# Side-chain swaps in a minibinder against an alphaproteobacterial DUF4160 domain-containing protein

Target, the DUF4160 domain-containing protein: MPTIAIVDGVVLMIHLRDHLPPHLHAKIAGFEAQISIATGDVLNGSLPPAKRKRVQDWLATHRGEVAFVWSEIRAGRYAGGMIE

Starting minibinder: MERMSKTRREQLRRSYREYGREAIEDMVETGLASEISQEQLRVELLDALEAPEEYEPIKQEAVARYEARKAAGEDD

Structure prediction before any mutation:
């Protein structure tokens, strides 16, 4: 379950789940959420509102790179490294 | 939407060299599922691969396959 970025203290990870569209798992200080890569919507769980906004804004400018990383992890080809 | 980093472009290029068309197909499918436009996908592939004559047919086929799946209601 690789960590792919840290945004304002929110740890973003990719969990492979066959039944959901491409998504991120976000974790901070006892909060956990699943976030749609396509929309930035919270699919499950919750984040503090200010943190949610920061992650959504970050994702809006990184969607292409996140999608690429997601596809490589799913295929078992990910070379590692975090998105800056 | 910003372009992928140099590091990620190099990784895509490596994946294409090692896995061939599957790397392009996977990027296209995931990009479309993530609502990345076809034009943005084309730009990212051109920037990374520098061989449009090889990947454009692959991209077009992957787009068509994705759209057929969506029309048939087969998500994931």
């Amino acid at each position: 379950m690789p960590t792919i970025a840290i945004v304002d203290g929110v740890v973003l990870m990719i969990h492979l789940r066959d039944h959901l569209p491409p998504h991120l798992h976000a974790k901070i200080a006892g909060f956990e959420a699943q976030i749609s890569i396509a929309t930035g919507d919270v699919l499950n769980g919750s984040l503090p509102p200010a943190k949610r906004k920061r992650v959504q804004d970050w994702l809006a400018t990184h969607r292409g790179e996140v999608a690429f990383v997601w596809s490589e992890i799913r295929a078992g080809r990910y070379a590692g490294g975090m998105i800056e | 939407m910003e372009r992928m980093s140099k590091t990620r472009r190099e990784q895509l290029r490596r994946s294409y060299r090692e896995y061939g068309r599957e790397a392009i197909e996977d990027m296209v499918e995931t990009g479309l599922a993530s609502e990345i436009s076809q034009e943005q996908l084309r730009v990212e592939l051109l920037d990374a691969l520098e061989a449009p004559e090889e990947y454009e047919p692959i991209k077009q086929e992957a787009v068509a396959r994705y759209e057929a799946r969506k029309a048939a209601g087969e998500d994931d």

All structures and outcomes described here came from computation, not from measurements of affinity.

(1) The first candidate, Y19R, was predicted to diminish binding greatly. In the starting design, Y19 on binder helix 1 lay against target R77, whereas the variant could not be placed reliably on the target. An aromatic ring is a good partner for arginine, and replacing it with a second positive charge probably introduced repulsion.

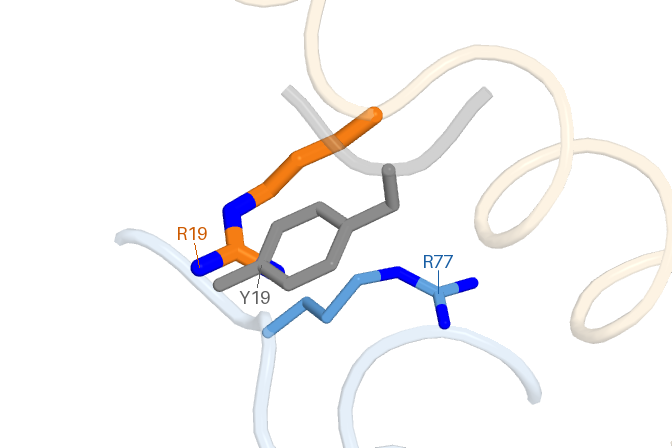
Y19R overlaid on the parent pose, with the old side chain in gray, the new one in orange and target R77 in blue. Here and below, any dashes link polar atoms that lie close in one sampled model; a bond that most other predictions lack is treated as absent in the text.

(2) R8E also sharply diminished predicted binding. Binder R8, on helix 1, had rested against target E65, F68 and V69, forming a salt bridge with E65 and hydrogen bonds to the backbone of G81 and M82. No dependable complex emerged with glutamate, which cannot donate those bonds and would presumably be repelled by target E65.

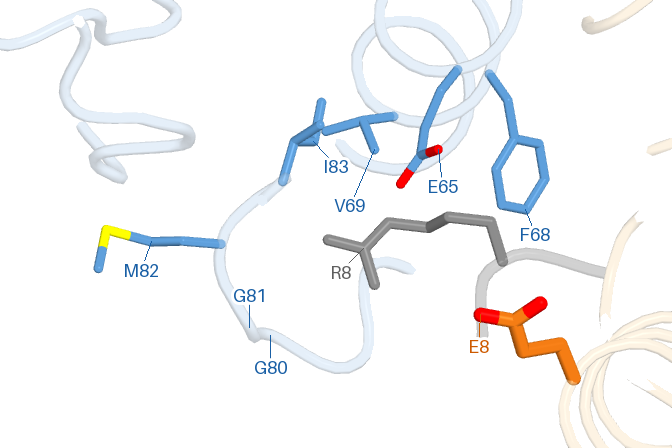
R8E superimposed on the parent pose, near target E65, F68, V69, G81 and M82.

(3) For M4W+D26L, modelled binding was much diminished. Binder M4, in the N-terminal loop, had touched target G64, E65 and F68, while binder D26 on helix 2 had formed a salt bridge with target R77. The variant's position was uncertain. Tryptophan may have been too bulky, and leucine could not keep the charge pair, but their effects could not be separated.

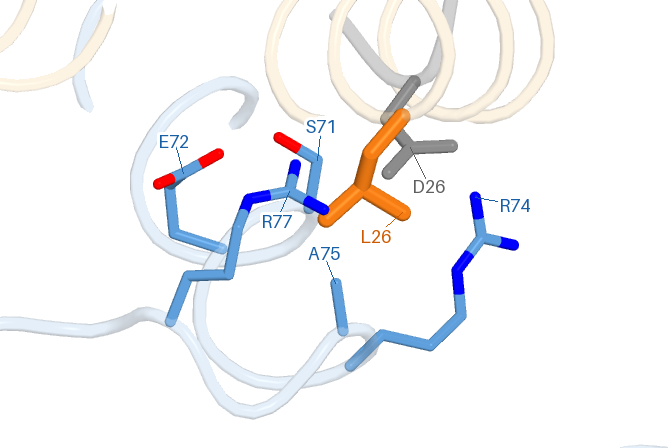
D26L laid onto the parent pose, with target S71, E72, R74 and R77.

(4) M27F was predicted to boost binding greatly. Both the old and new side chains on binder helix 2 met target F68, and binder E2 gained a contact with target T61. A rigid aromatic ring plausibly fitted against the target's phenylalanine better than flexible methionine had. This candidate became the parent sequence, on which further swaps were made.

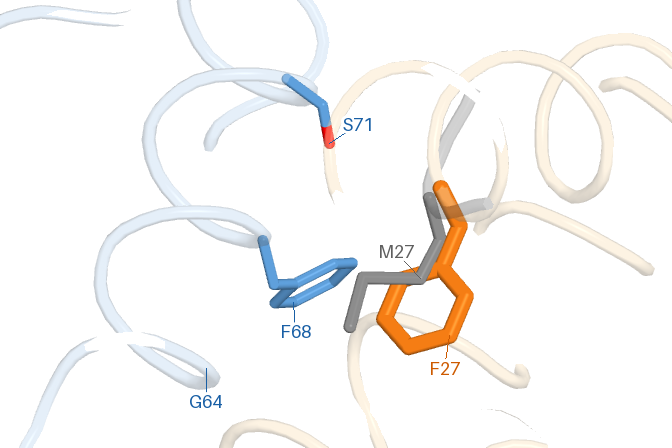
M27F beside target G64, F68 and S71.

(5) Made on this parent sequence, Q11E strongly diminished computed binding. Binder Q11 on helix 1 had leaned on target F68, and the variant yielded no trustworthy arrangement. Since glutamine and glutamate are nearly the same shape, the likely cost was a negative charge beside a nonpolar ring.

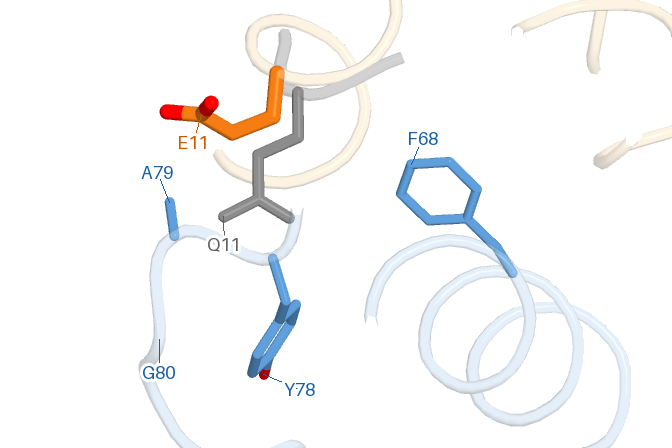
Q11E overlaid on the parent pose, among target F68, Y78, A79 and G80.

(6) With D26F, predicted binding was again severely diminished. Binder D26 had paired with target R77, and the model could not settle on a placement for the variant. Phenylalanine can stack against arginine, but here it apparently could not stand in for the salt bridge. This suggested that losing the same aspartate had also hurt candidate 3.

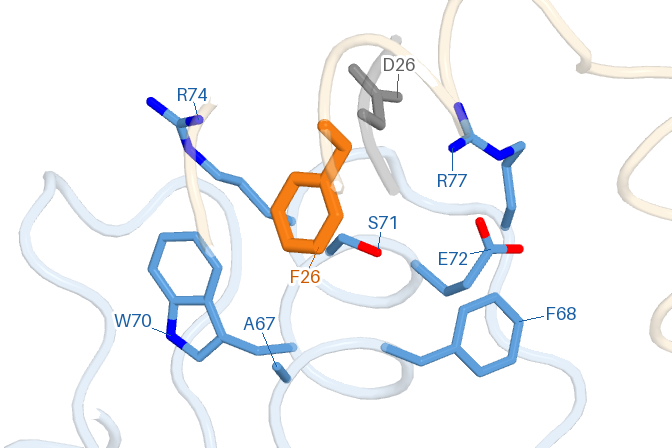
D26F superimposed on the parent pose, with target F68, S71, R74 and R77.

(7) L12I+I36S was expected to diminish binding by a wide margin. Binder L12 on helix 1 had contacted target F68, and binder I36, in the loop after helix 2, had covered target R63 and G64. No reliable complex was obtained. Isoleucine branches nearer the backbone than leucine, and serine offers little nonpolar surface, so either swap could have loosened the fit.

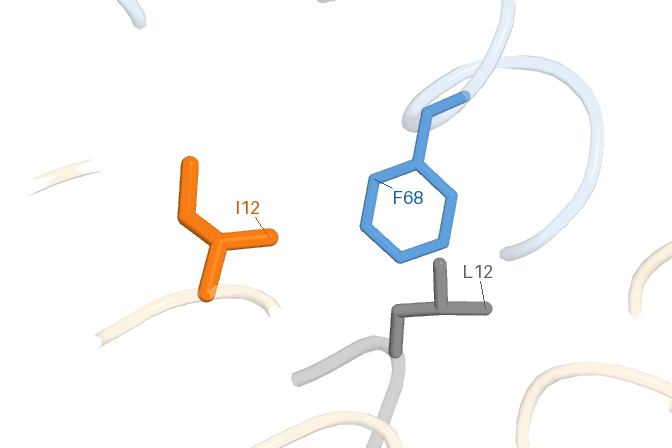
L12I laid onto the parent pose, next to target F68.

(8) R8M+E22Q left predicted binding essentially unchanged, and the parent sequence was retained. Binder M8 still lay against target E65, F68 and V69, without the arginine's salt bridge or its hydrogen bond to the target backbone. On binder helix 2, Q22 gave up the salt bridge that E22 had made with target R77. Unless the swaps offset one another, both charge pairs were dispensable, and position 8 served mainly as a nonpolar contact.

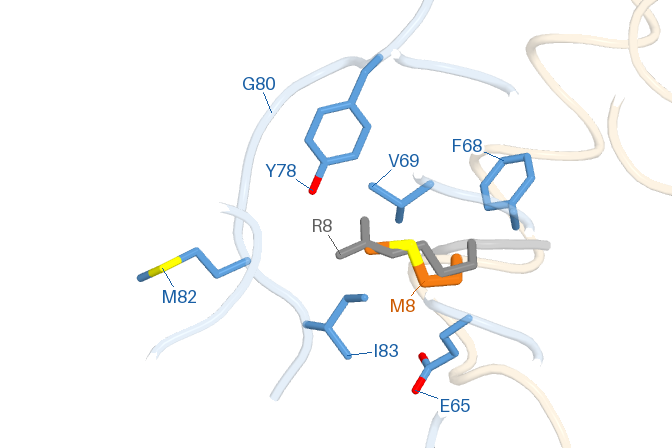
R8M with target E65, F68, V69 and M82.

(9) T7R boosted modelled binding and was carried forward. Binder T7 on helix 1 had made no lasting contact with the target, but arginine hydrogen-bonded to the backbone of target M82. Binder R8 also gained a bond to the backbone of target G80. The benefit probably came from a hydrogen-bond donor long enough to reach this target loop.

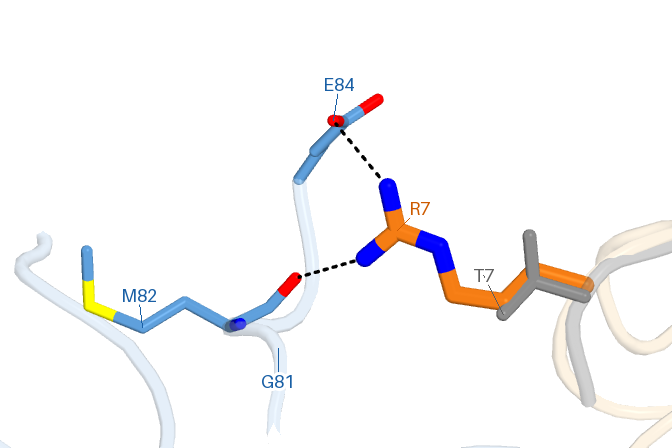
T7R near target G81, M82 and E84.

(10) The pair R8L+E35A was predicted to boost binding, and both swaps entered the parent sequence. Binder L8 kept the contacts with target E65, F68 and V69 while shedding the arginine's polar bonds. In the loop after binder helix 2, A35 touched target A38 as E35 had. Meanwhile, binder R7 gained a hydrogen bond to target Y78 and a contact with target G81, and binder Q11 bonded to target E72. Leucine may have suited the nonpolar patch while freeing room for its neighbours, although neither swap was tested alone.

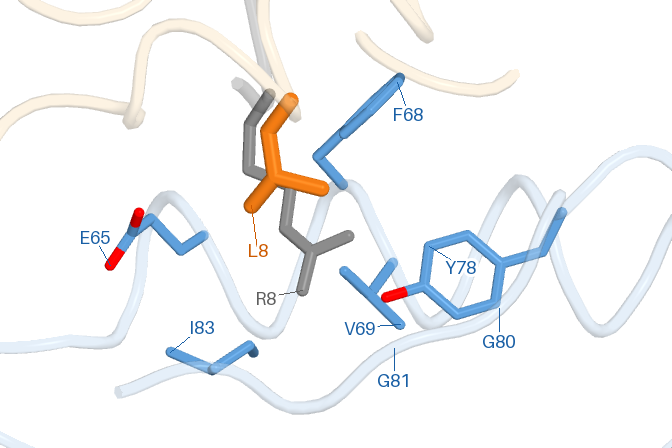
R8L among target E65, F68, V69, Y78 and G81.

(11) Computed binding diminished with R3M+Q11Y. Binder loop position 3 only grazed target E65 in either form. Binder Y11 kept the glutamine's contacts with target F68 and Y78 and its hydrogen bonds to the backbone of target R77 and A79, and also lay against R77, but lost the bond to target E72. The backbone bond between binder E2 and target T61 disappeared as well. These losses may have outweighed new bonds from binder S5 and S15 to target E65 and R77, respectively, though neither swap could be singled out.

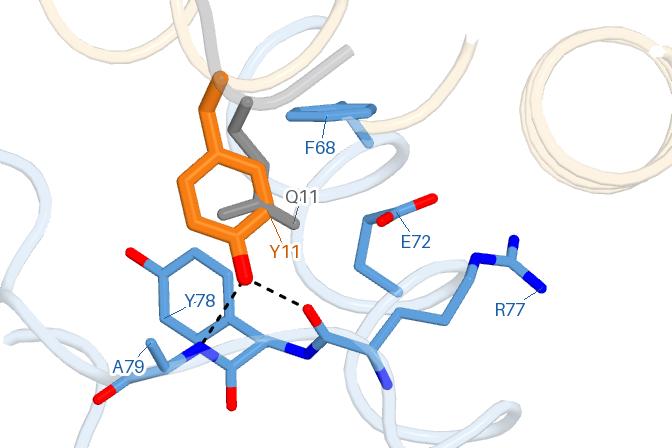
Q11Y with target F68, E72, R77, Y78 and A79.

(12) M4N was predicted to diminish binding steeply. In the binder's N-terminal loop, asparagine stayed against target E65 and hydrogen-bonded to target H62, but lacked the methionine's contact with target F68. Binder E2 again lost its backbone bond to target T61. A new polar bond seemed a poor exchange for nonpolar cover over the ring.

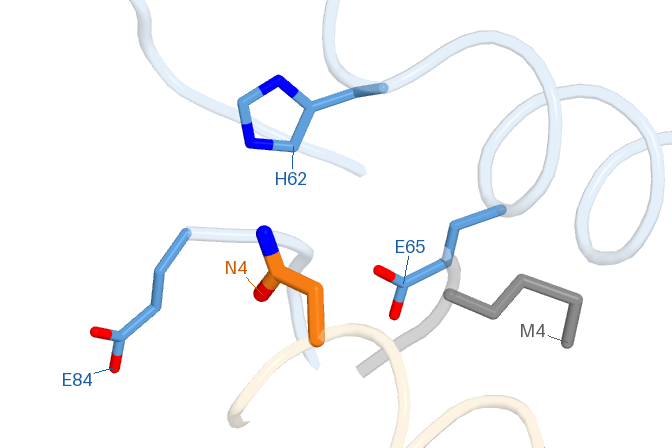
M4N near target H62, E65 and E84, with the parent binder laid onto the new pose.

(13) For L8P+D76M, the prediction was greatly diminished binding. Binder P8 only brushed target E65 and F68 and no longer reached V69. Binder R7 lost its hydrogen bonds to target Y78 and G80, and binder E2 its bond to target T61, although binder S5 gained one to target E65. At the binder's C-terminus, D76 had scarcely touched target L20 and P21, and M76 made no stable contact. Proline, which disrupts helices, was the likelier cause, but it was not isolated.

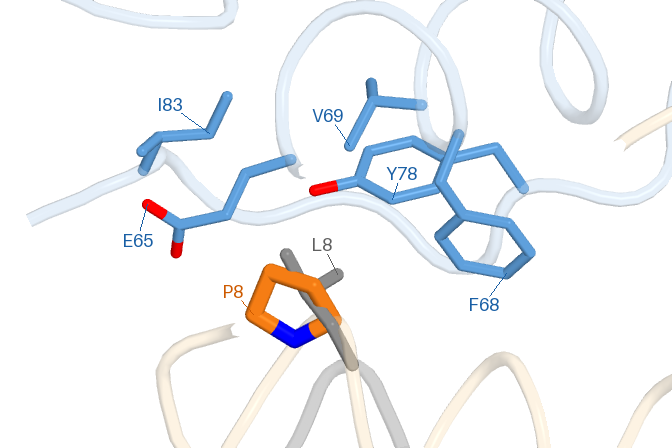
L8P beside target E65, F68, V69 and Y78.

(14) E2L made no appreciable difference to modelled binding and was not kept. Leucine at this binder loop position preserved the backbone hydrogen bond with target T61 and the contact with target H62. It also rested on T61 and removed a negative charge near target E65. That these changes brought no gain suggested that the side chain mattered little here.

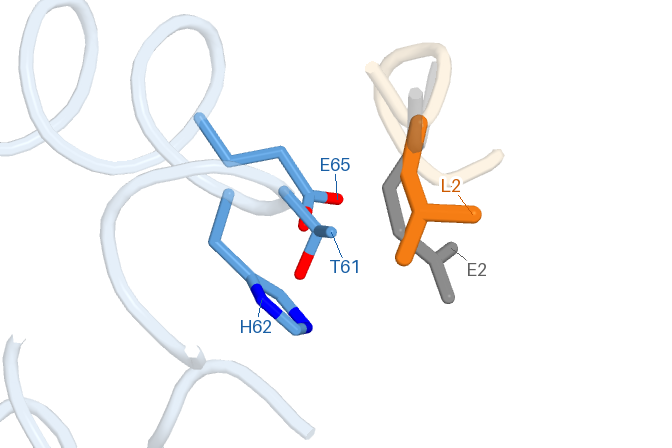
E2L with target T61, H62 and E65.

(15) Predicted binding held steady with I36L, so the parent sequence stayed as it was. Leucine in this binder loop met target R63 and G64 just as isoleucine had. The site appeared to accept either shape of a medium-sized nonpolar side chain.

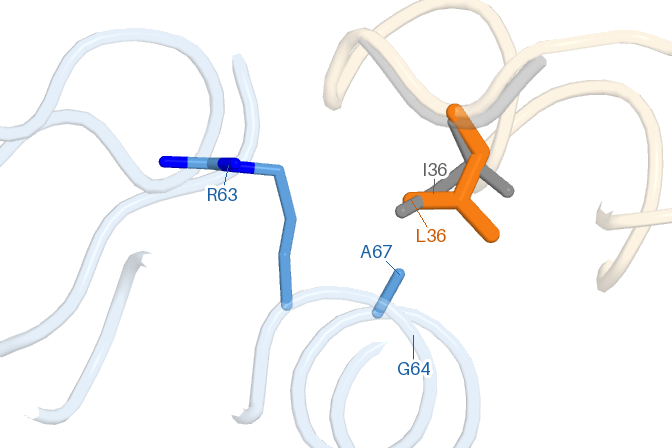
I36L next to target R63, G64 and A67.

(16) Q11E, now made on the parent sequence from candidate 10, heavily diminished predicted binding. Binder Q11 had touched target F68 and Y78 and hydrogen-bonded to target E72 and the backbone of R77 and A79. Glutamate retained only the F68 contact. Binder E2 lost its bond to target T61 and binder R7 its contact with target G81, while binder S5 gained a bond to target E65. Glutamate lacks the amide's donor group and was probably repelled by target E72, in keeping with the charge penalty inferred for candidate 5.

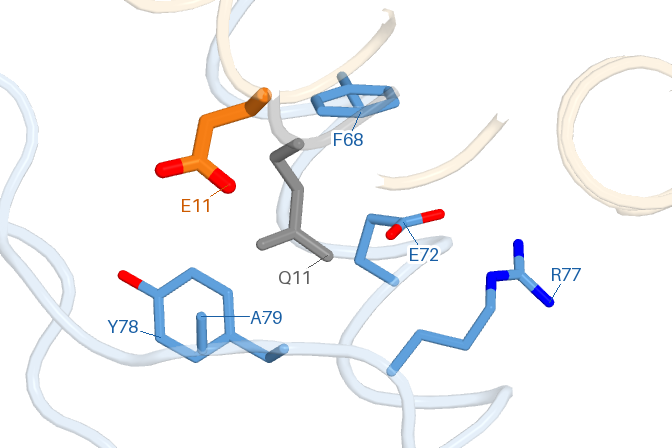
Q11E among target F68, E72, R77, Y78 and A79.

The best design overall was candidate 10, which carried T7R+R8L+M27F+E35A. It had a confidently modelled interface and was predicted to bind far better than the starting design.

Final sequence: MERMSKRLREQLRRSYREYGREAIEDFVETGLASAISQEQLRVELLDALEAPEEYEPIKQEAVARYEARKAAGEDD

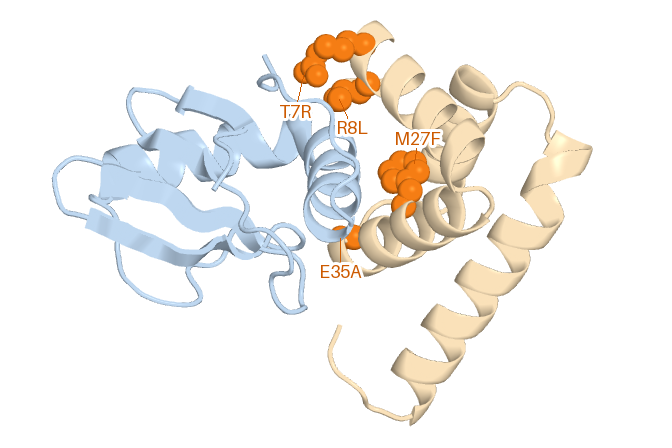
The whole final complex, with the target in pale blue, the binder in pale orange and the side chains that differ from the start as orange spheres.

Taken together, the predictions favored a binder that surrounded target F68 with nonpolar side chains, supplied by binder M4, L8, L12 and F27. The aromatic ring at position 27 gave the largest predicted gain. Polar contacts bordered this core: binder R7 reached the target loop from Y78 to M82, binder Q11 offered a neutral amide to target E72 and the nearby backbone, and binder Y19 and D26 met target R77 with a ring and a negative charge. Binder positions 2 and 36 accepted leucine with little effect.

The predictions disfavored glutamate at binder positions 8 and 11, arginine at 19, a nonpolar replacement for D26 and a short polar residue at 4. Proline within binder helix 1 also appeared best avoided, although that evidence came from a paired swap.